Sequential edits to a minibinder against a sea anemone caspase-8-like protein

The starting design is a 91-residue helical minibinder, and its target is caspase-8-like isoform X1 from Actinia tenebrosa, possibly a single domain of that protein. All structures and effects described here come from computational prediction, and none has been measured.

Target sequence: MEGQTAMQSMKFQKLLSEIGRKIRPHDVEMFKYELRFKENIPSSLLDDIDSRERNSGLTFLKKLQKEGYLAEDNLELLKELLLAIERHDLLQELLKFEKKIKTSSDVEGAVARETEGGREKDNLDASLVL

Starting binder sequence: ARRRRRRRRRREEEEEEAEEFAEEFLEELEEDDLEWLAKFLEDEGDEDDPDEQIEALFDIFSPSFSSEQLERYLYPLVMAILEKILRLKRA

Co-folded model of the target and the binder:
């Protein structure tokens, strides 16, 4: 679990870095415009982001991640934003990653079913605590 | 008394597992991933400040670990990554 999760965390950050470098200042302006229609998003999130700064795309994604709107298991807002501004090239990269994660989750679910037998599960838990 | 010997042995096994975990992680890294990590550290950290580089890597990997596991697994992993990147820069 820890090894596969650590690799996924690194690959997720790599993906966000690659997407963020391709997000232009104009894209950030459009993201901020789209977010104003979202009542679940506090305006303070948008106030801290200057679209004209160097690397504003990376800053925007980091802000979403820090504020809890972007994670490996929560890509929905970023997908909506990329779709709304018609950055389909970036959206496809995100969807590709999402499919990969769901495939890994299916395998992990099968492993959990196999280890539900109690005694083997207890041995596994003791190993993890070690 | 025998239960205490088992606790001691378990702690040593946990340390060995953390080192093995870091080695396995490094073996699975692709060249592209390692190059990205090196670039990331140049952009996010100060090249001359290892504490900033350690923090940048902690931000990447800390979600992968429980709070108890952080000290045992995260630090050895981060240090192994840094060492590998420094060796690549020499080559």
């Amino acid at each position: 679990m820890e090894g596969q999760t650590a690799m996924q965390s690194m690959k997720f950050q790599k993906l966000l870095s690659e997407i963020g470098r391709k997000i232009r200042p104009h894209d950030v302006e459009m993201f901020k415009y789209e977010l104003r229609f979202k009542e679940n998003i506090p305006s303070s999130l948008l106030d801290d982001i200057d679209s004209r700064e160097r690397n504003s795309g990376l800053t925007f994604l980091k802000k979403l991640q820090k504020e809890g709107y972007l994670a490996e298991d929560n890509l929905e807002l970023l997908k909506e934003l990329l779709l709304a501004i018609e950055r389909h090239d970036l959206l496809q990269e995100l969807l590709k990653f999402e499919k990969k994660i769901k495939t890994s989750s299916d395998v992990e679910g099968a492993v959990a079913r196999e280890t539900e037998g109690g005694r083997e599960k207890d041995n596994l838990d003791a190993s993890l605590v070690l | 008394a025998r239960r205490r010997r088992r606790r001691r042995r378990r702690r040593e096994e946990e340390e060995e597992e953390a080192e093995e975990f870091a080695e396995e992680f490094l073996e699975e890294l692709e060249e592209d991933d390692l190059e990205w990590l090196a670039k990331f550290l140049e952009d996010e950290g100060d090249e001359d400040d290892p504490d900033e580089q350690i923090e940048a890597l902690f931000d990447i990997f800390s979600p992968s670990f429980s709070s108890e596991q952080l000290e045992r697994y995260l630090y050895p992993l981060v240090m192994a990554i840094l060492e590998k990147i420094l060796r690549l820069k020499r080559a």

The binder lies mainly against the helix near the target's N-terminus. From the binder's first helix, F21 rests on target E2 and G3, and F25 on target A6 and M7. Target M10 is surrounded by binder D33, W36 and L37 from the second helix and I60 and F61 from the third. W36 also extends over target Q13, K14 and S17, forming a hydrogen bond with the last.

Polar contacts border this largely nonpolar patch. Binder E30 forms a salt bridge with target K11, binder D33 with target K11 and K14, and binder E44 with target K62. Binder S64 hydrogen-bonds to target S9 and the backbone of target T5, and binder Q69 to target E2. Each trial makes one or more replacements in the binder and is compared with the working design, meaning the best one so far.

1. E28Q is predicted to be tolerated. Binder E28, in the first helix, only grazes target M7, and glutamine does the same. The replacement removes a negative charge while keeping nearly the same shape, so the charge appears to matter little here. Elsewhere, binder F65 loses its contact with target E2 at no evident cost. The starting sequence remains the working design.

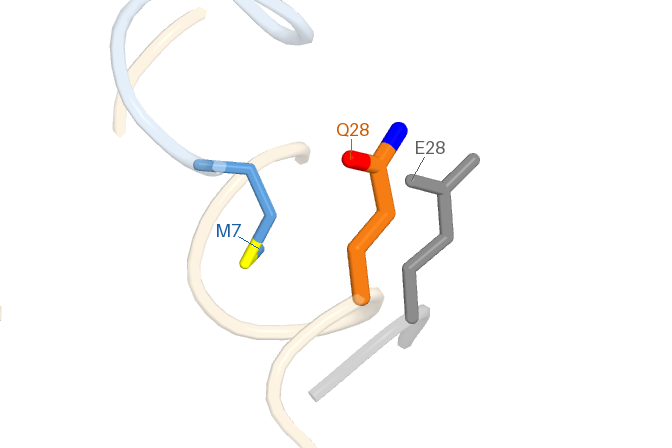
E28Q beside target M7, with the old side chain in gray, the new one in orange and the target residue in blue. Throughout, dashed lines are the polar contacts of just the one model drawn; the discussion ignores those that don't recur across predictions.

2. With E28P/E30D, computed binding goes down sharply. The variant cannot be placed on the target with confidence, so only the old contacts are a guide. Binder E28 brushes target M7, and binder E30, in the following loop, pairs with target K11. Proline lacks a backbone NH and could distort the end of the first helix, while aspartate keeps the charge of E30 but shortens its reach. Either or both could be responsible, and neither is kept.

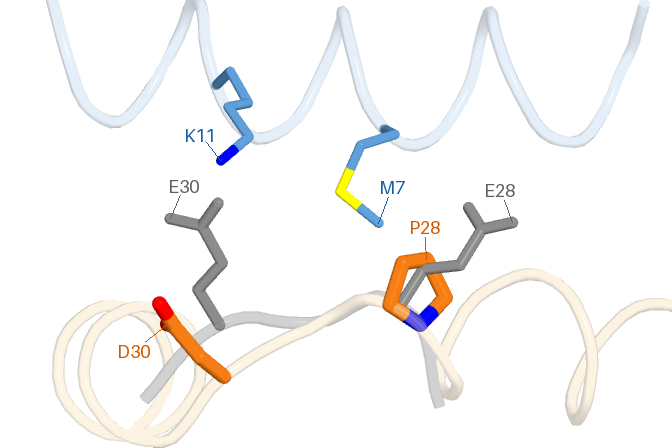
E28P/E30D near target M7 and K11, with the variant laid onto the earlier design's pose.

3. S64A leaves computed binding about where it was. Binder S64, in the third helix, lies against target T5 and A6 and hydrogen-bonds to the T5 backbone and to target S9. Alanine preserves the packing but has no hydroxyl, and both bonds disappear. In this design, a small side chain that fits the space seems to be enough. With no gain, the working design keeps its serine.

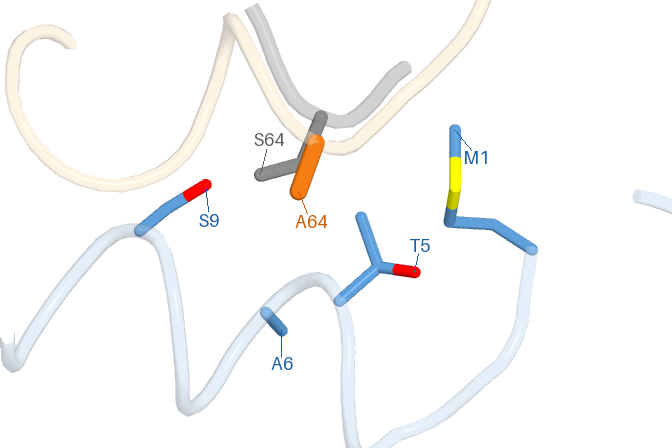
S64A with target M1, T5, A6 and S9.

4. E13K is predicted to be neutral. Binder position 13 lies in the first helix, and neither glutamate nor lysine makes a lasting contact with the target. That separation probably explains why even a full charge reversal has so little effect. The replacement is not carried forward.

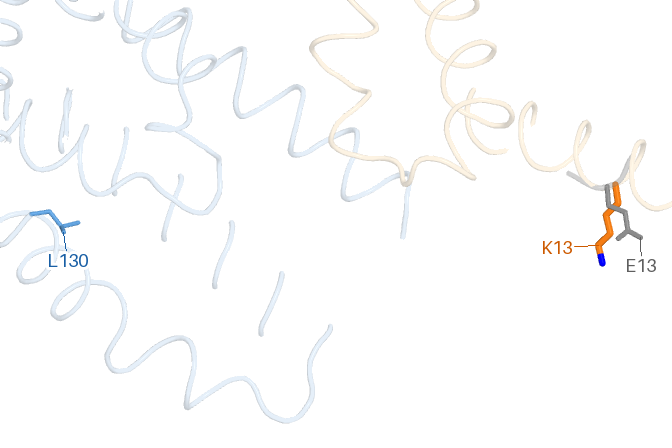
E13K, shown with target L130.

5. Computed binding goes down with F25V/Q69Y. Binder F25 spans target A6 and M7, whereas the smaller valine reaches only M7. In the fourth helix, binder Q69 touches and hydrogen-bonds to target E2, but tyrosine finds no stable partner. Binder L37 also leaves target M10, and target S9 exchanges its hydrogen bond with binder S64 for a backbone hydrogen bond with binder I60. Both replacements give up contacts, so the loss cannot be assigned to just one. The working design is unchanged.

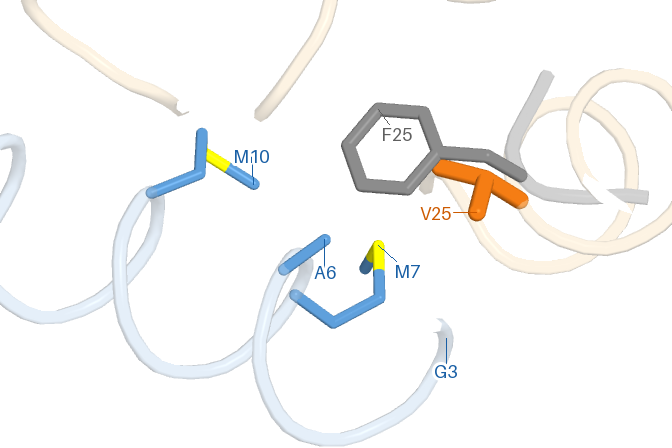
F25V with target G3, A6, M7 and M10.

6. The prediction for L29I is essentially no change. Binder L29, in the loop after the first helix, rests on target M7. Isoleucine, equally nonpolar but branched closer to the backbone, touches both M7 and M10 of the target. Meanwhile, binder Q69 loses its hydrogen bond to target E2. The gain and loss may offset each other, or both may be minor. Leucine stays.

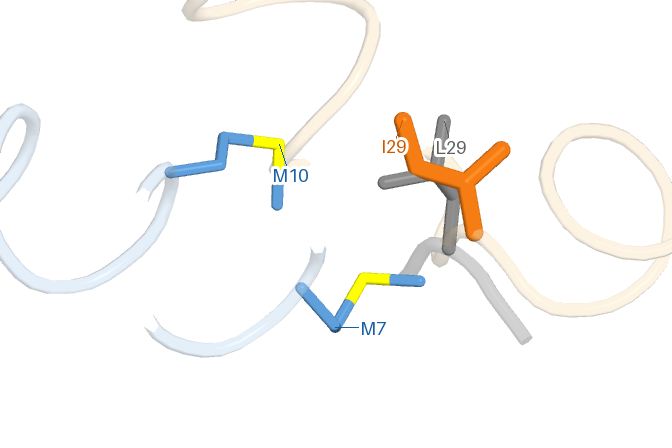
L29I against target M7 and M10.

7. L37F/L70Q is predicted to be advantageous. Binder L37 contacts target M10, and phenylalanine keeps that partner while offering a broad aromatic face, which often suits methionine. Position 70, in the fourth helix, has no persistent target contact as leucine or glutamine. Nonpolar packing spreads nearby: binder F21 gains target A6, binder F25 gains target M10, and binder E28 settles onto target M7. In exchange, binder E30 and D33 lose their salt bridges to target K11, and binder W36 its hydrogen bond to target S17. F37 is the more obvious cause given its location, but neither replacement is tested alone. Both enter the working design.

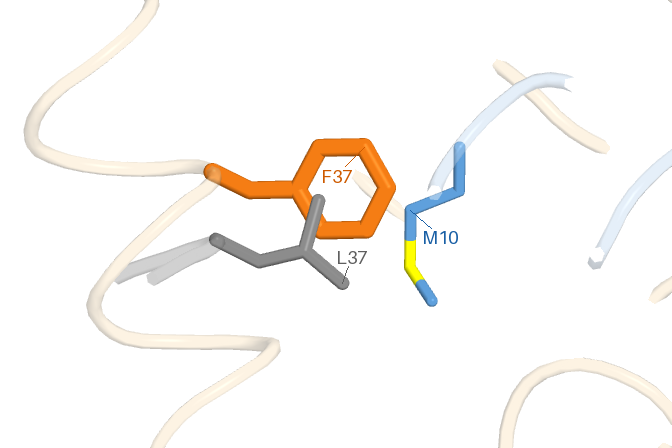
L37F against target M10.

8. W36F/S64A is predicted to be severely damaging. In the working design, binder W36 covers target M10, Q13, K14 and S17, and binder S64 now hydrogen-bonds to target S9 and E72. Phenylalanine shrinks the aromatic surface at one site, and alanine removes the hydroxyl at the other. No reliable bound arrangement emerges, and this trial alone cannot apportion the damage. The pair is dropped.

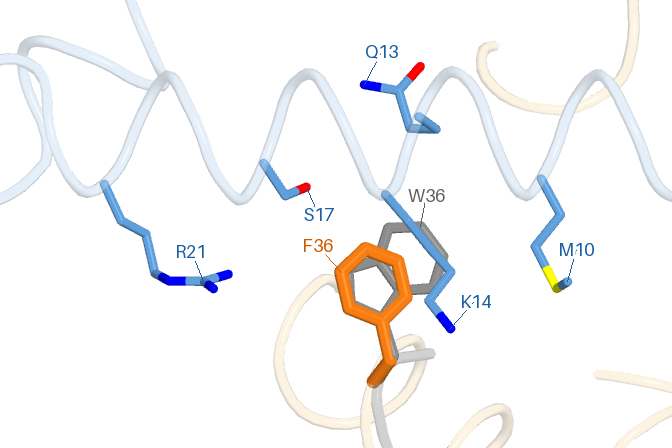
W36F near target M10, Q13, K14, S17 and R21, with the variant superimposed on the earlier design's pose.

9. L77Y sends computed binding far down. Binder L77, in the fourth helix, makes only a glancing contact with target A6, and the tyrosine variant has no dependable placement on the target. So slight a contact does not explain so large a loss. A bulky ring with a polar tip may crowd the binder's own helices or the approach to A6, though that is conjecture. L77 is retained.

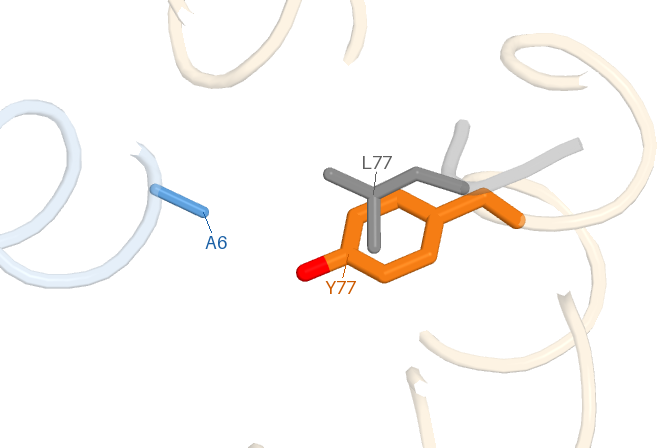
L77Y near target A6.

10. S64A, this time on its own in the design carrying L37F/L70Q, makes computed binding fall steeply. Alanine cannot form the hydrogen bonds that binder S64 makes with target S9 and E72, and the position of the binder becomes uncertain. This replacement is therefore enough to account for the loss in trial 8. Yet it is tolerated in trial 3, where S64 has a partly different set of partners. One reading is that the interface has come to rely more on this hydroxyl since the K11 salt bridges were lost. Serine stays, and the lesson is that tolerance in one background need not carry over to another.

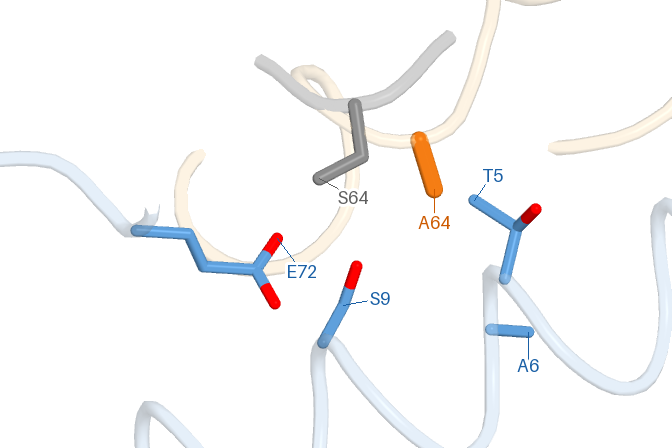
S64A with target T5, A6, S9 and E72, the variant overlaid on the earlier design's pose.

11. Computed binding goes up with E44F. At this stage binder E44, in the second helix, hydrogen-bonds to target S17, touches target L58 and has a backbone hydrogen bond with target K62. Phenylalanine gives up those bonds and lies against both L58 and K62. Lysine has a long hydrocarbon stem beneath its charge, so together with leucine it can plausibly offer a ring a nonpolar seat. Nearby, binder K39 comes to rest on target R21 and binder D43 forms a salt bridge with it, while binder I60 loses contact with target S9. E44F joins the working design.

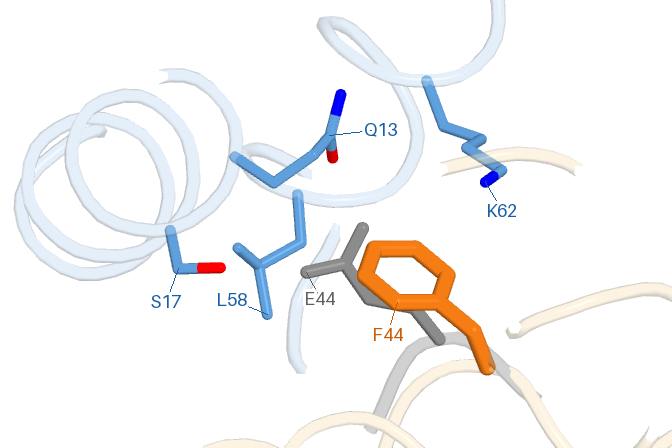
E44F among target Q13, S17, L58 and K62.

12. W36F, now without S64A, is predicted to be advantageous. In the current working design, binder W36 contacts target Q13, K14 and S17 but no longer target M10. Phenylalanine keeps those partners and regains M10, suggesting that the smaller ring fits more closely against the target helix. Binder D32 also gains a salt bridge with target K14, while binder S64 loses its hydrogen bond to target E72. The result supports S64A as the source of trouble in trial 8, although F44 has since changed the background. W36F is carried forward.

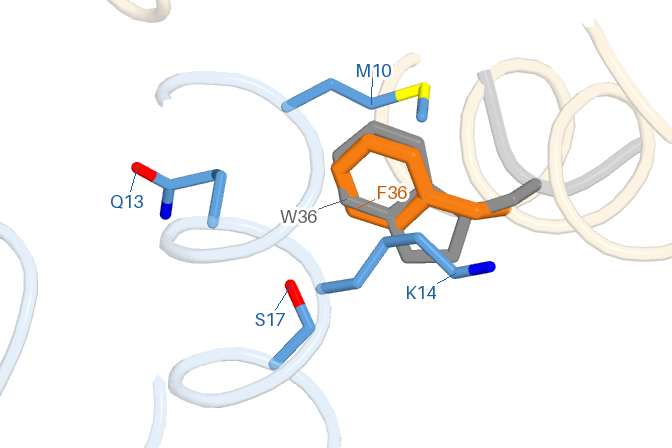
W36F against target M10, Q13, K14 and S17.

13. For F44R, the predicted effect is strongly damaging. Binder F44 lies on target L58 and K62, whereas arginine loses that packing and brings a positive charge close to the positive K62. Repulsion and lost nonpolar contact probably both contribute, consistent with glutamate being workable here and phenylalanine preferred. Further off, binder E28 leaves target M7 and binder L29 leaves target M10. A restored salt bridge from binder D33 to target K11 does not compensate, and F44 remains.

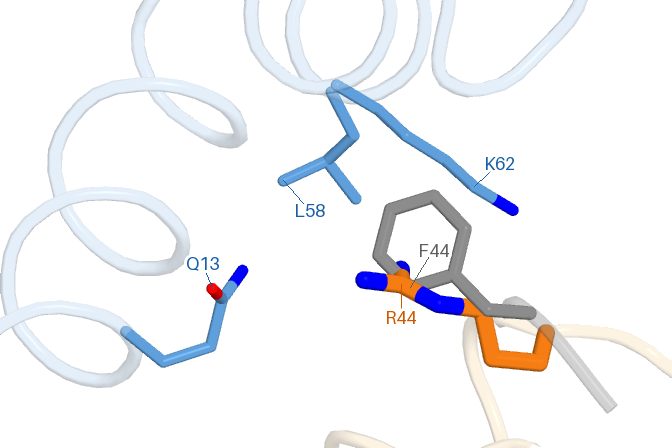
F44R with target Q13, L58 and K62.

14. Under I54K/S64A, computed binding drops a long way. Binder I54, in the third helix, has no regular contact with the target, though a lysine there could disturb the binder's own packing. Alanine at position 64 removes the remaining hydrogen bond to target S9. The variant yields no trustworthy complex. This echoes trial 10, but a contribution from I54K cannot be excluded, and both are discarded.

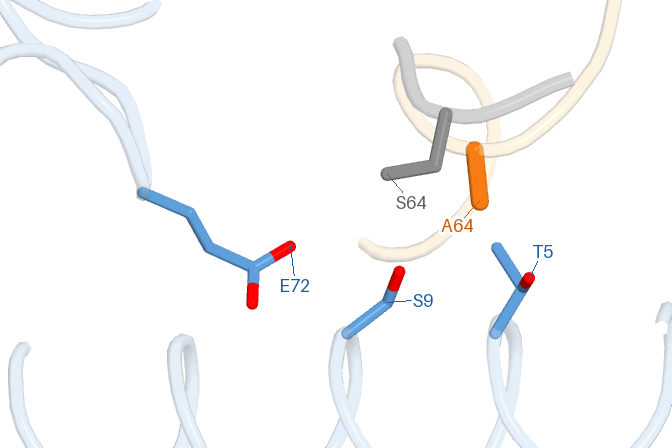
S64A near target T5, S9 and E72, with the variant placed on the earlier design's pose.

15. A18G is predicted to be tolerated. Binder position 18, in the first helix, stays clear of the target as either alanine or glycine. Glycine generally makes a helix less stable, but no such cost shows in the predicted binding. The working design keeps alanine.

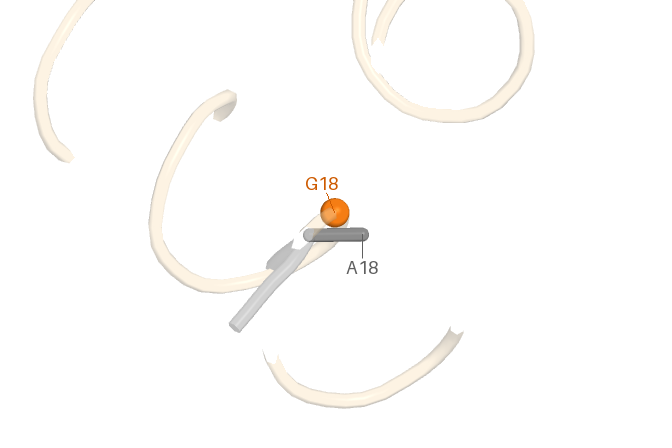
A18G, with no target residue close enough to be drawn.

16. F21E/D33T brings computed binding down heavily. Binder F21 covers target E2, G3 and A6, and glutamate would replace its ring with a negative charge near the negative E2. Binder D33 touches target M10 and pairs with target K14, a salt bridge that uncharged threonine cannot make. Both explanations are plausible, but with two replacements and no credible bound structure, they cannot be separated. Neither is adopted.

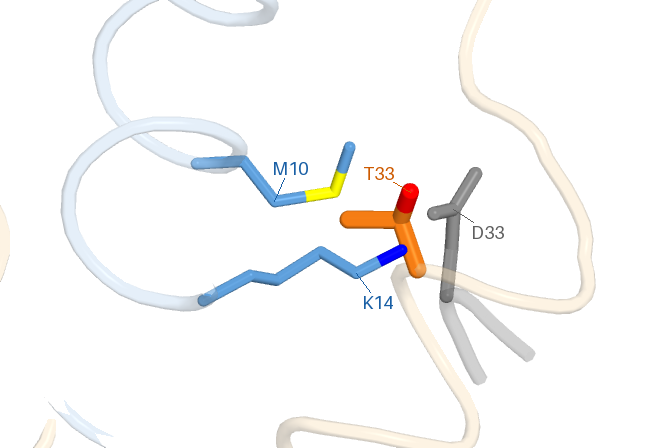
D33T near target M10 and K14, with the variant laid over the earlier design's pose.

The best design overall is the one from trial 12, carrying W36F/L37F/E44F/L70Q. Its interface is modelled with confidence, and its predicted binding is far better than that of the starting design.

Final binder sequence: ARRRRRRRRRREEEEEEAEEFAEEFLEELEEDDLEFFAKFLEDFGDEDDPDEQIEALFDIFSPSFSSEQQERYLYPLVMAILEKILRLKRA

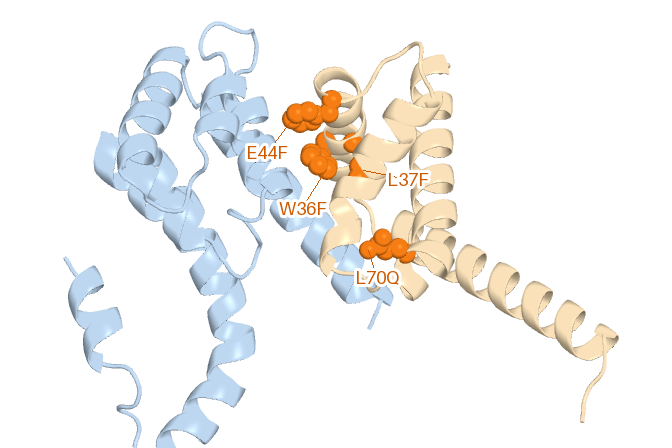
The whole final complex, with the target in pale blue, the binder in pale orange and the side chains that differ from the start as orange spheres.

Against this target, the predictions favor a broad aromatic surface along the N-terminal helix. Binder F21, F25, F61 and F65 converge on target A6, while F25, L29, F36 and F37 surround target M10, and F40 and I60 rest on target Q13. Phenylalanine is preferred to tryptophan at binder position 36 once F44 is present, and to either glutamate or arginine at position 44, facing target L58 and K62. These two preferences have the cleanest support, since each comes from single replacements.

Around that surface, the modelled interface uses acidic binder residues, D32 and D33 for target K14 and D43 for target R21, along with the small hydroxyl side chain of binder S64 for target S9. The salt bridges to target K11 appear dispensable. The predictions argue against a positive charge at binder position 44, tyrosine at 77, and alanine at 64 in the improved designs. With less certainty, because the replacements come in pairs, they also discourage proline at 28, giving up the rings at 21 and 25, and removing the charge at 33.